Substitutions in a minibinder against the sensory rhodopsin transducer

The target is the sensory rhodopsin transducer, or possibly one domain of it, and the binder is a helical protein of 93 residues.

Target sequence: MTEGSRTWAVPGGRVPEASTGREPENTSYDMLCFLNTGREDASISIWLYYEDRPPVGPYKLEAKAERVRHVRLNDLIDPEAMPLGTEYGILVRSSAPIVVQYWRQDTSRGKAIATSMAMSLD

Starting binder: HLSPEVLRKIVDRYIERLKRYEGDDEDIDYDELAEDAFDYLVDFFSKGGTKEEFREILAGKGREGLKEAKKFYKSASEMRIMLRAYNEVLAEQ

Backbone model:
Amino acid sequence: MTEGSRTWAVPGGRVPEASTGREPENTSYDMLCFLNTGREDASISIWLYYEDRPPVGPYKLEAKAERVRHVRLNDLIDPEAMPLGTEYGILVRSSAPIVVQYWRQDTSRGKAIATSMAMSLD
Amino acid sequence: HLSPEVLRKIVDRYIERLKRYEGDDEDIDYDELAEDAFDYLVDFFSKGGTKEEFREILAGKGREGLKEAKKFYKSASEMRIMLRAYNEVLAEQ
């Protein structure tokens, strides 16, 4: 409850099929930013939820103690690549308390950036 | 059908774009990667893969080819880079 957050959600995500402009700085992406302020490494699992099929996951990664970790969701390939141009929701679980931020860069028709904090479900 | 010459153009474009994405600081053997990419393309199309099926796999929508694609691509962003190279070369034909 007040001891930290190990479960987070972002209801909305989407990576367009197209990117325009110079690569890599103008590549479209959805990104999760993990902040681990604790003294223990965090084992993180991510599930992507879709409108018309079962969720996919876990996508596994680590955020080391007293560090930040940024990951582009559209870089993840195991267990499978996410479908481009498709809306999804995000569930994050962590072995240690973390703080999660969502960041989107959409360059399909110019450059649009959006960010939000994930919602703690603890 | 895509000729070997067109497939080679796609590979060259893919490598060119990947270099910009990865930068020059990696220990990547781009000559070897180019040959692996060519083999990947030849294998896909020689086994009856279609242009639309290829595009859908790279967009994360074609499930049937994903397992083979994962043997070649290390990230989904590499799949997007190939998709861009593929579309560009085909538009030039």

The site consists mostly of loops. One stretch of the target carries the acidic E17 and E23. Another runs from R72 through the helical N74 and D75 to the hydrophobic L84. The binder meets them with helices 1, 3, 4 and 5 and nearby loops. All structures and binding outcomes here are computed predictions, and none has been measured. Each mutant is made from the best design so far and compared with it.

Following L66W, in binder helix 4, the complex shows impaired predicted binding. The leucine rests against target E80, whereas the tryptophan mutant cannot be placed reliably on the target. The large ring may not fit the space available.

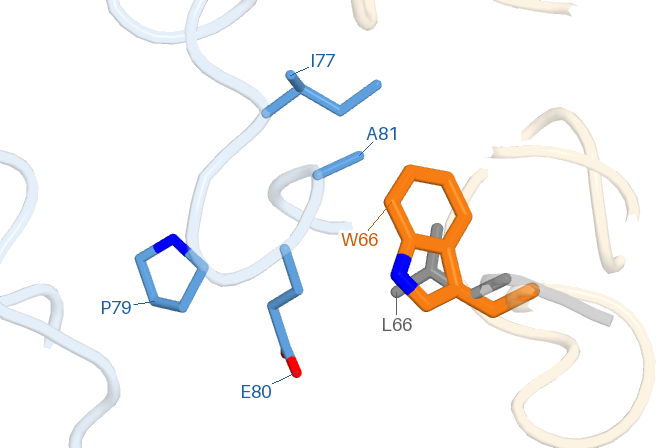
L66W near target I77, P79, E80 and A81, with the old side chain gray, the new one orange and target residues blue. In every panel, a dashed line is a polar contact in that particular model; some don't hold up in repeat predictions, and the text doesn't count them.

When K61L is introduced into a binder loop, predicted binding holds steady. The lysine's salt bridge to target E17 goes, and leucine finds no lasting partner. Binder R17 also loses its bridge to target E23, while binder R80 gains a hydrogen bond to the backbone of target N74. The lysine's bridge seems dispensable, but with no gain the substitution is not kept.

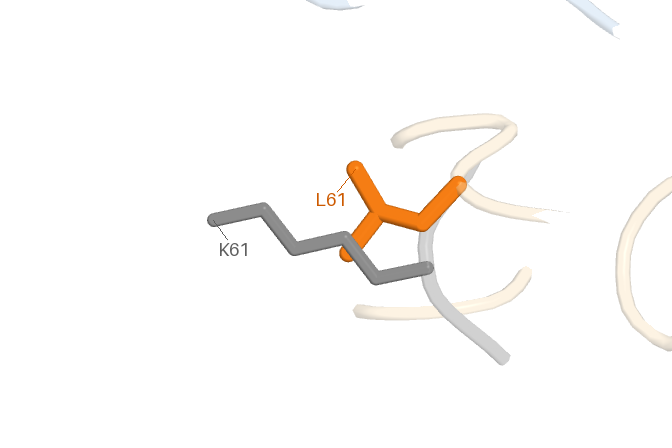
K61L, with the old binder laid onto the new pose and no target residue close enough to draw.

The binder is next changed by R80E, in helix 5, and the prediction is weaker binding. Arginine lies against target L84, but with glutamate no dependable pose emerges. A negative charge may be unwelcome at a site already rich in acidic residues.

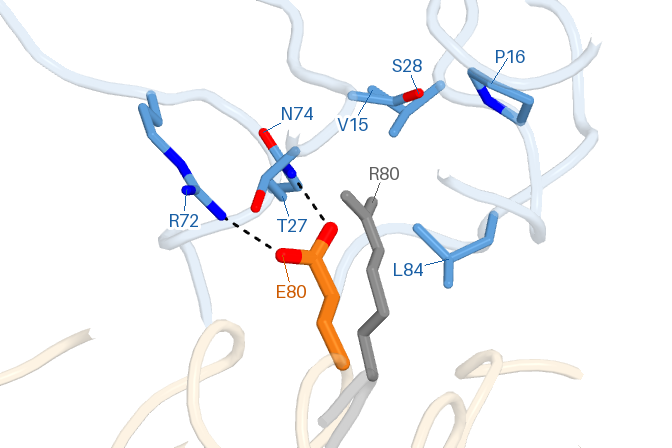
R80E among target V15, P16, T27, S28, R72, N74 and L84.

K70A, in a loop, leaves a binder that is predicted to be weaker. The lysine touches target I77, pairs with D78 and donates a hydrogen bond to the backbone of P79. Alanine has neither the reach nor the charge for this, which may be why the pose becomes uncertain.

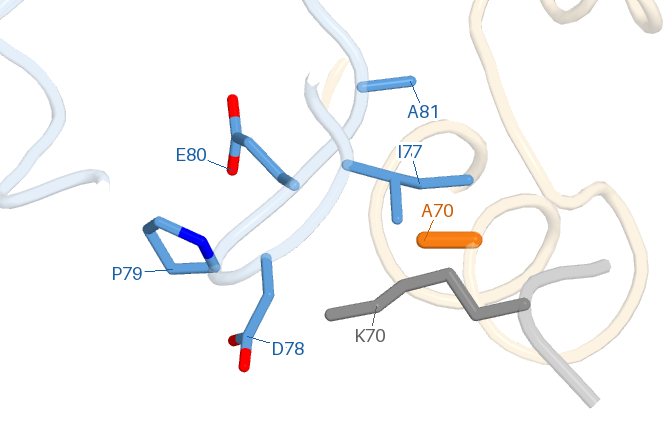
K70A beside target I77, D78, P79, E80 and A81.

Through L58Y the binder is modified in helix 3, and its computed affinity falls. The leucine has no regular target partner and the mutant has no trustworthy pose, so the contacts do not explain the loss.

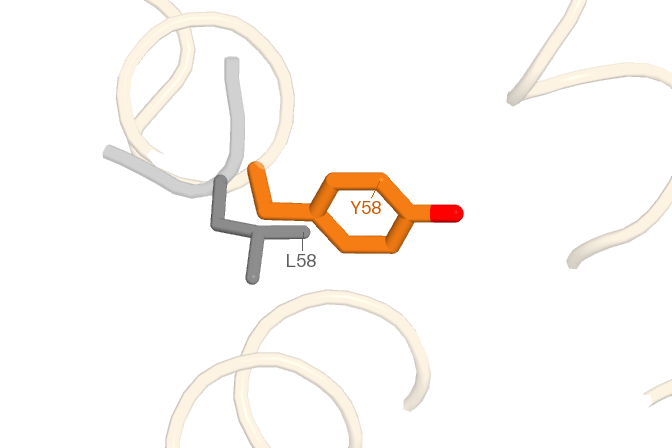
L58Y, with no target residue near enough to show.

R80Q, in helix 5, is predicted to be strongly favorable. Glutamine keeps the arginine's contact with target L84, adds one with S19 and hydrogen bonds to the backbone of P16. A shorter, neutral amide plausibly suits a spot that mixes loop backbone with a hydrophobic side chain. Elsewhere, binder R20 gains a salt bridge to target E23, while binder R63 and L66 let go of target E80, and binder K70 of target I77. This mutant becomes the best design so far.

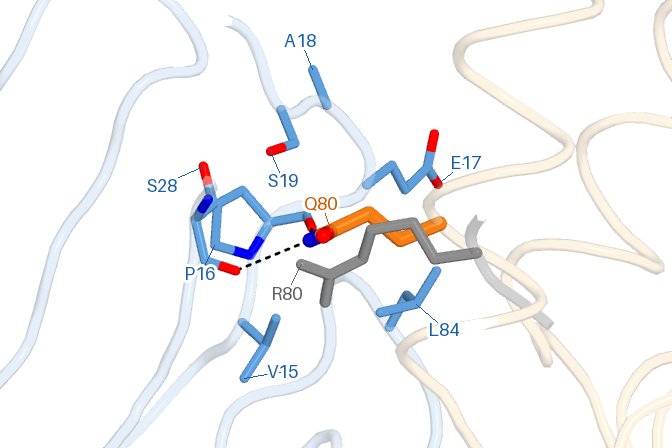
R80Q with target V15, P16, E17, A18, S19, S28 and L84.

Following G62E, in the loop before helix 4, the complex shows improved predicted binding. Neither residue makes a lasting target contact, but the backbone of binder G60 gains a hydrogen bond to target R53. Replacing a flexible glycine may steady the loop. G62E is carried forward alongside R80Q.

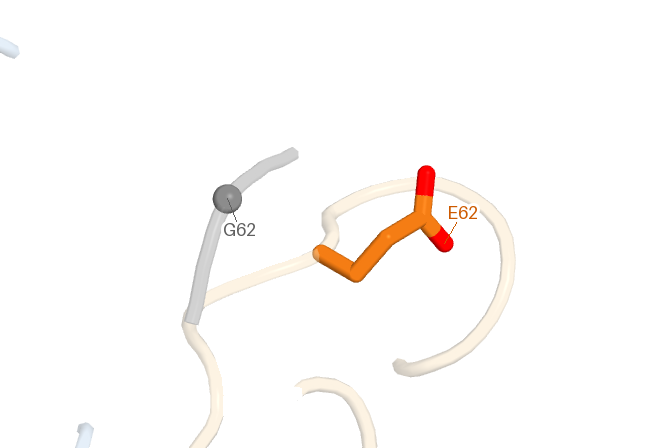
G62E, with no target residue within drawing distance.

When A59T is introduced into helix 3, modelled binding stays about level. Alanine touches target E17 and forms a backbone-to-backbone hydrogen bond with L84. Threonine keeps both and also leans against L84. Binder R84 gains a hydrogen bond to the backbone of target T20, but binder K61 loses its bridge to E17. Alanine stays.

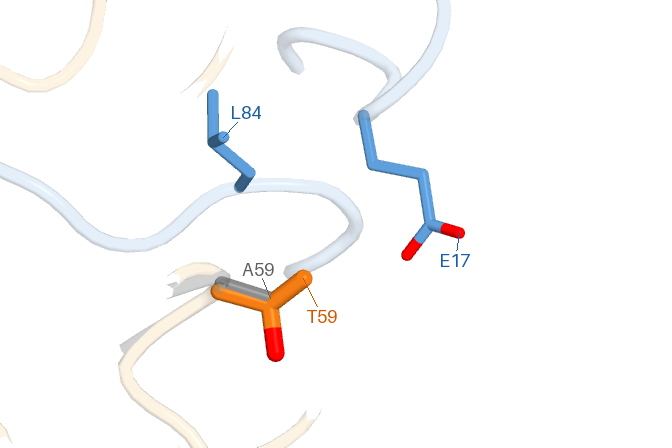
A59T next to target E17 and L84.

The same position is changed by A59V, with no net effect predicted. Valine likewise preserves alanine's contacts and adds packing against target L84, while the links from binder G60 to target R53 and from binder K61 to target E17 disappear. A methyl in place of threonine's hydroxyl seems to matter little, and alanine again stays.

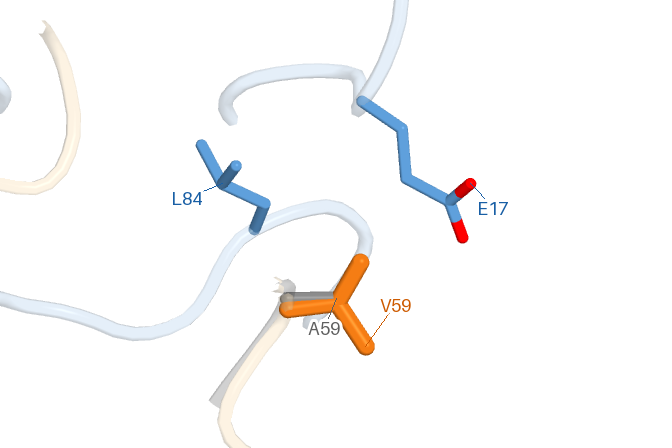
A59V between target E17 and L84.

S77F, in helix 5, leaves the binder far weaker in the prediction. The serine hydrogen bonds with target N74 and D75, engaging both side chains and the backbone of N74. Phenylalanine has no hydroxyl and much more bulk, and the mutant yields no credible pose. This tight polar spot probably cannot accept a ring.

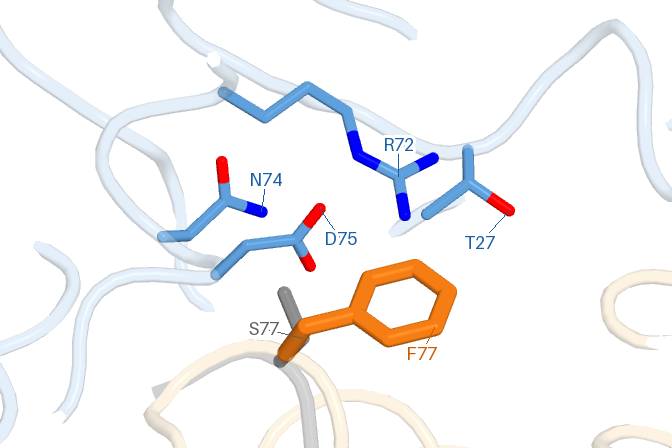
S77F near target T27, R72, N74 and D75.

Through Y73L the binder is modified in the loop before helix 5, and its predicted affinity rises. Neither side chain holds the target, so the effect is probably indirect. Binder Y21 regains a hydrogen bond to target R72, and binder R63 pairs again with target E80 and bonds to the backbone of A81. Binder G60, K70 and A76 lose contacts with target R53, E80 and L84, respectively. The best design so far now carries R80Q, G62E and Y73L.

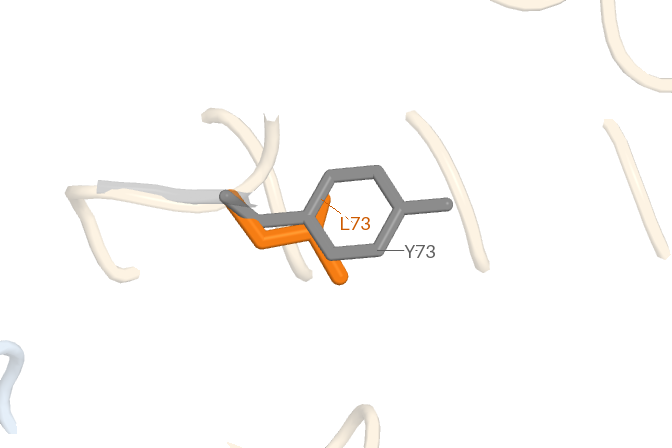
Y73L, with no target residue close enough to appear.

L83P, in helix 5, is computed to be strongly unfavorable. Leucine sits against target E17, and proline loses that contact. Binder Q80 also parts from target S19, and binder R63 from target A81. Proline lacks the backbone NH that a helix needs, so it may distort this part of the binding surface.

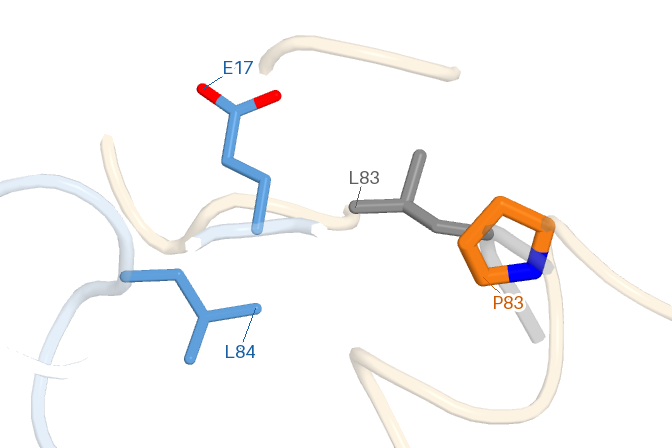
L83P with target E17 and L84.

Following L58F, the complex shows essentially unchanged predicted binding. Both leucine and phenylalanine only graze target L84, and binder R55 gains contact with target E17. A ring is therefore tolerated here. The earlier tyrosine differs in both its hydroxyl and its background design, so either could account for the contrast. Leucine is retained.

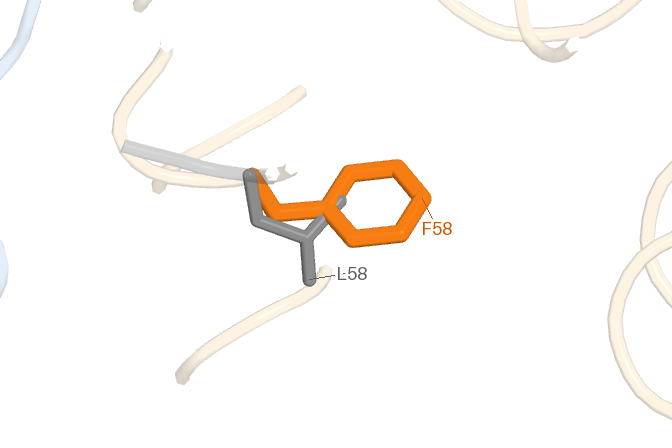
L58F, with no target residue near enough to draw.

When A59I is introduced, computed binding holds steady. Isoleucine keeps alanine's contacts and presses against target L84. Binder Q80 and R84 gain hydrogen bonds to the backbone of target S28 and T20, but binder Y21 releases target R72 and binder K61 releases target E17. Extra bulk at position 59 appears to trade one contact for another, and it is not adopted.

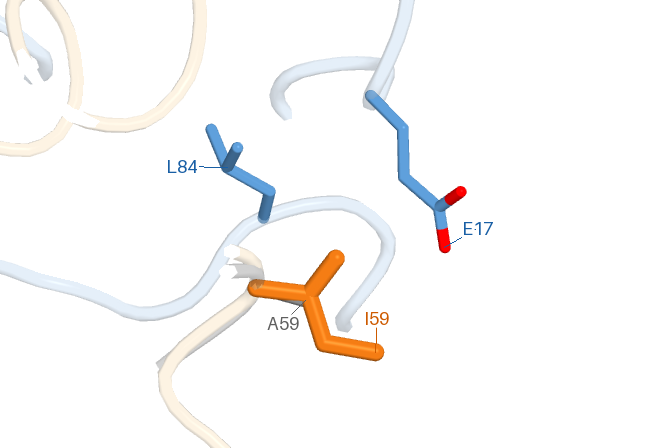
A59I alongside target E17 and L84.

The binder is changed by the reversion Q80R, and a large impairment is predicted. Arginine keeps glutamine's contacts with target P16, S19 and L84, reaches E17 and A18, and hydrogen bonds to the backbone of S28. Binder R84 gives up packing against target S19 and bonds to the backbone of T20. The longer contact list does not explain the result, though enclosing a large charged group without a salt bridge may be costly.

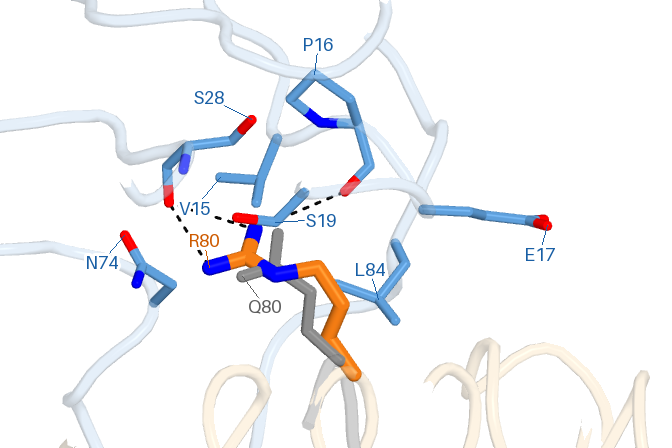
Q80R amid target V15, P16, E17, S19, S28, N74 and L84.

Q80P leaves a much weaker binder by prediction, with no reliable pose. Proline cannot donate glutamine's hydrogen bond to target P16, is unlikely to span S19 and L84, and may also bend helix 5. Glutamine remains.

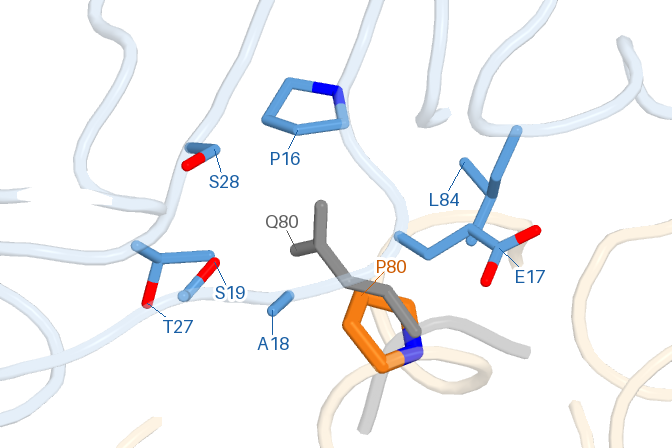
Q80P near target P16, E17, A18, S19, T27, S28 and L84.

Through S75N the binder is modified just before helix 5, and its expected affinity holds steady. Serine touches target D75, and asparagine does the same while adding a hydrogen bond to its backbone. That bond may merely replace one to water, and serine is kept.

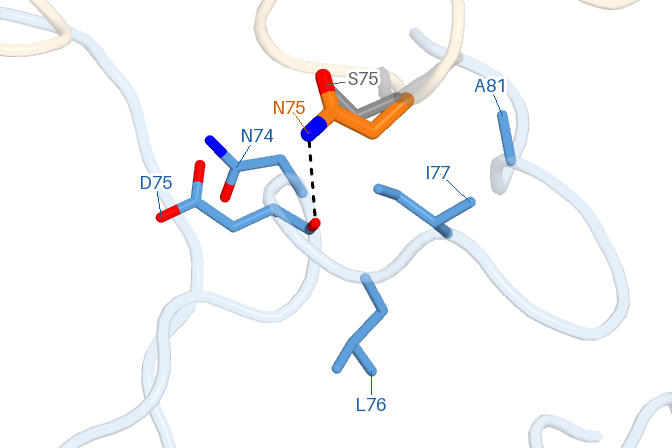
S75N with target N74, D75, L76, I77 and A81.

The best design overall carries G62E, Y73L and R80Q. It is predicted to bind far better than the start, and its interface is modelled with confidence.

Final binder: HLSPEVLRKIVDRYIERLKRYEGDDEDIDYDELAEDAFDYLVDFFSKGGTKEEFREILAGKEREGLKEAKKFLKSASEMQIMLRAYNEVLAEQ

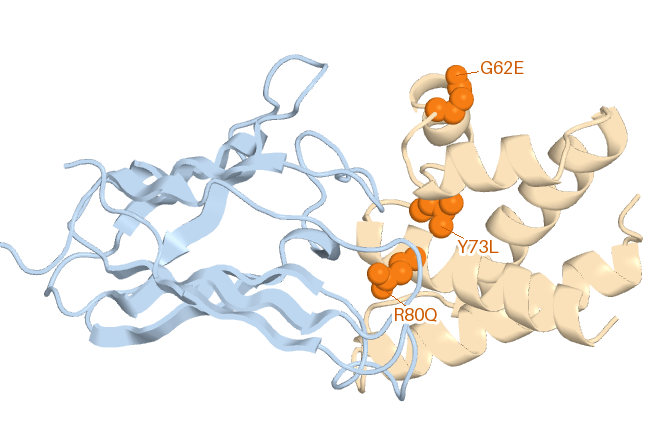
The final complex, with the target pale blue, the binder pale orange and the side chains that differ from the start as orange spheres.

For this target, the predictions favor an intact helix 5 carrying the central contacts. Binder position 80 does best with neutral glutamine, which bonds to the backbone of target P16 and touches S19 and L84. Position 77 suits a small polar serine facing target N74 and D75, while binder M79 and L83 lie against target L84 and E17. Around this core, binder R17, R20 and R84 pair with target E23, and binder Y21 bonds to target R72 and D75, although these residues are never substituted.

Away from the direct contacts, the predictions favor glutamate at binder position 62 and leucine at 73. Position 59 bonds to the target through its backbone and needs nothing larger than alanine. They argue against proline at 80 or 83, arginine or glutamate at 80, and a bulky ring at 77, and in the starting design against tryptophan at 66, tyrosine at 58 and alanine at 70. Added contacts alone are a poor guide to predicted binding at this site.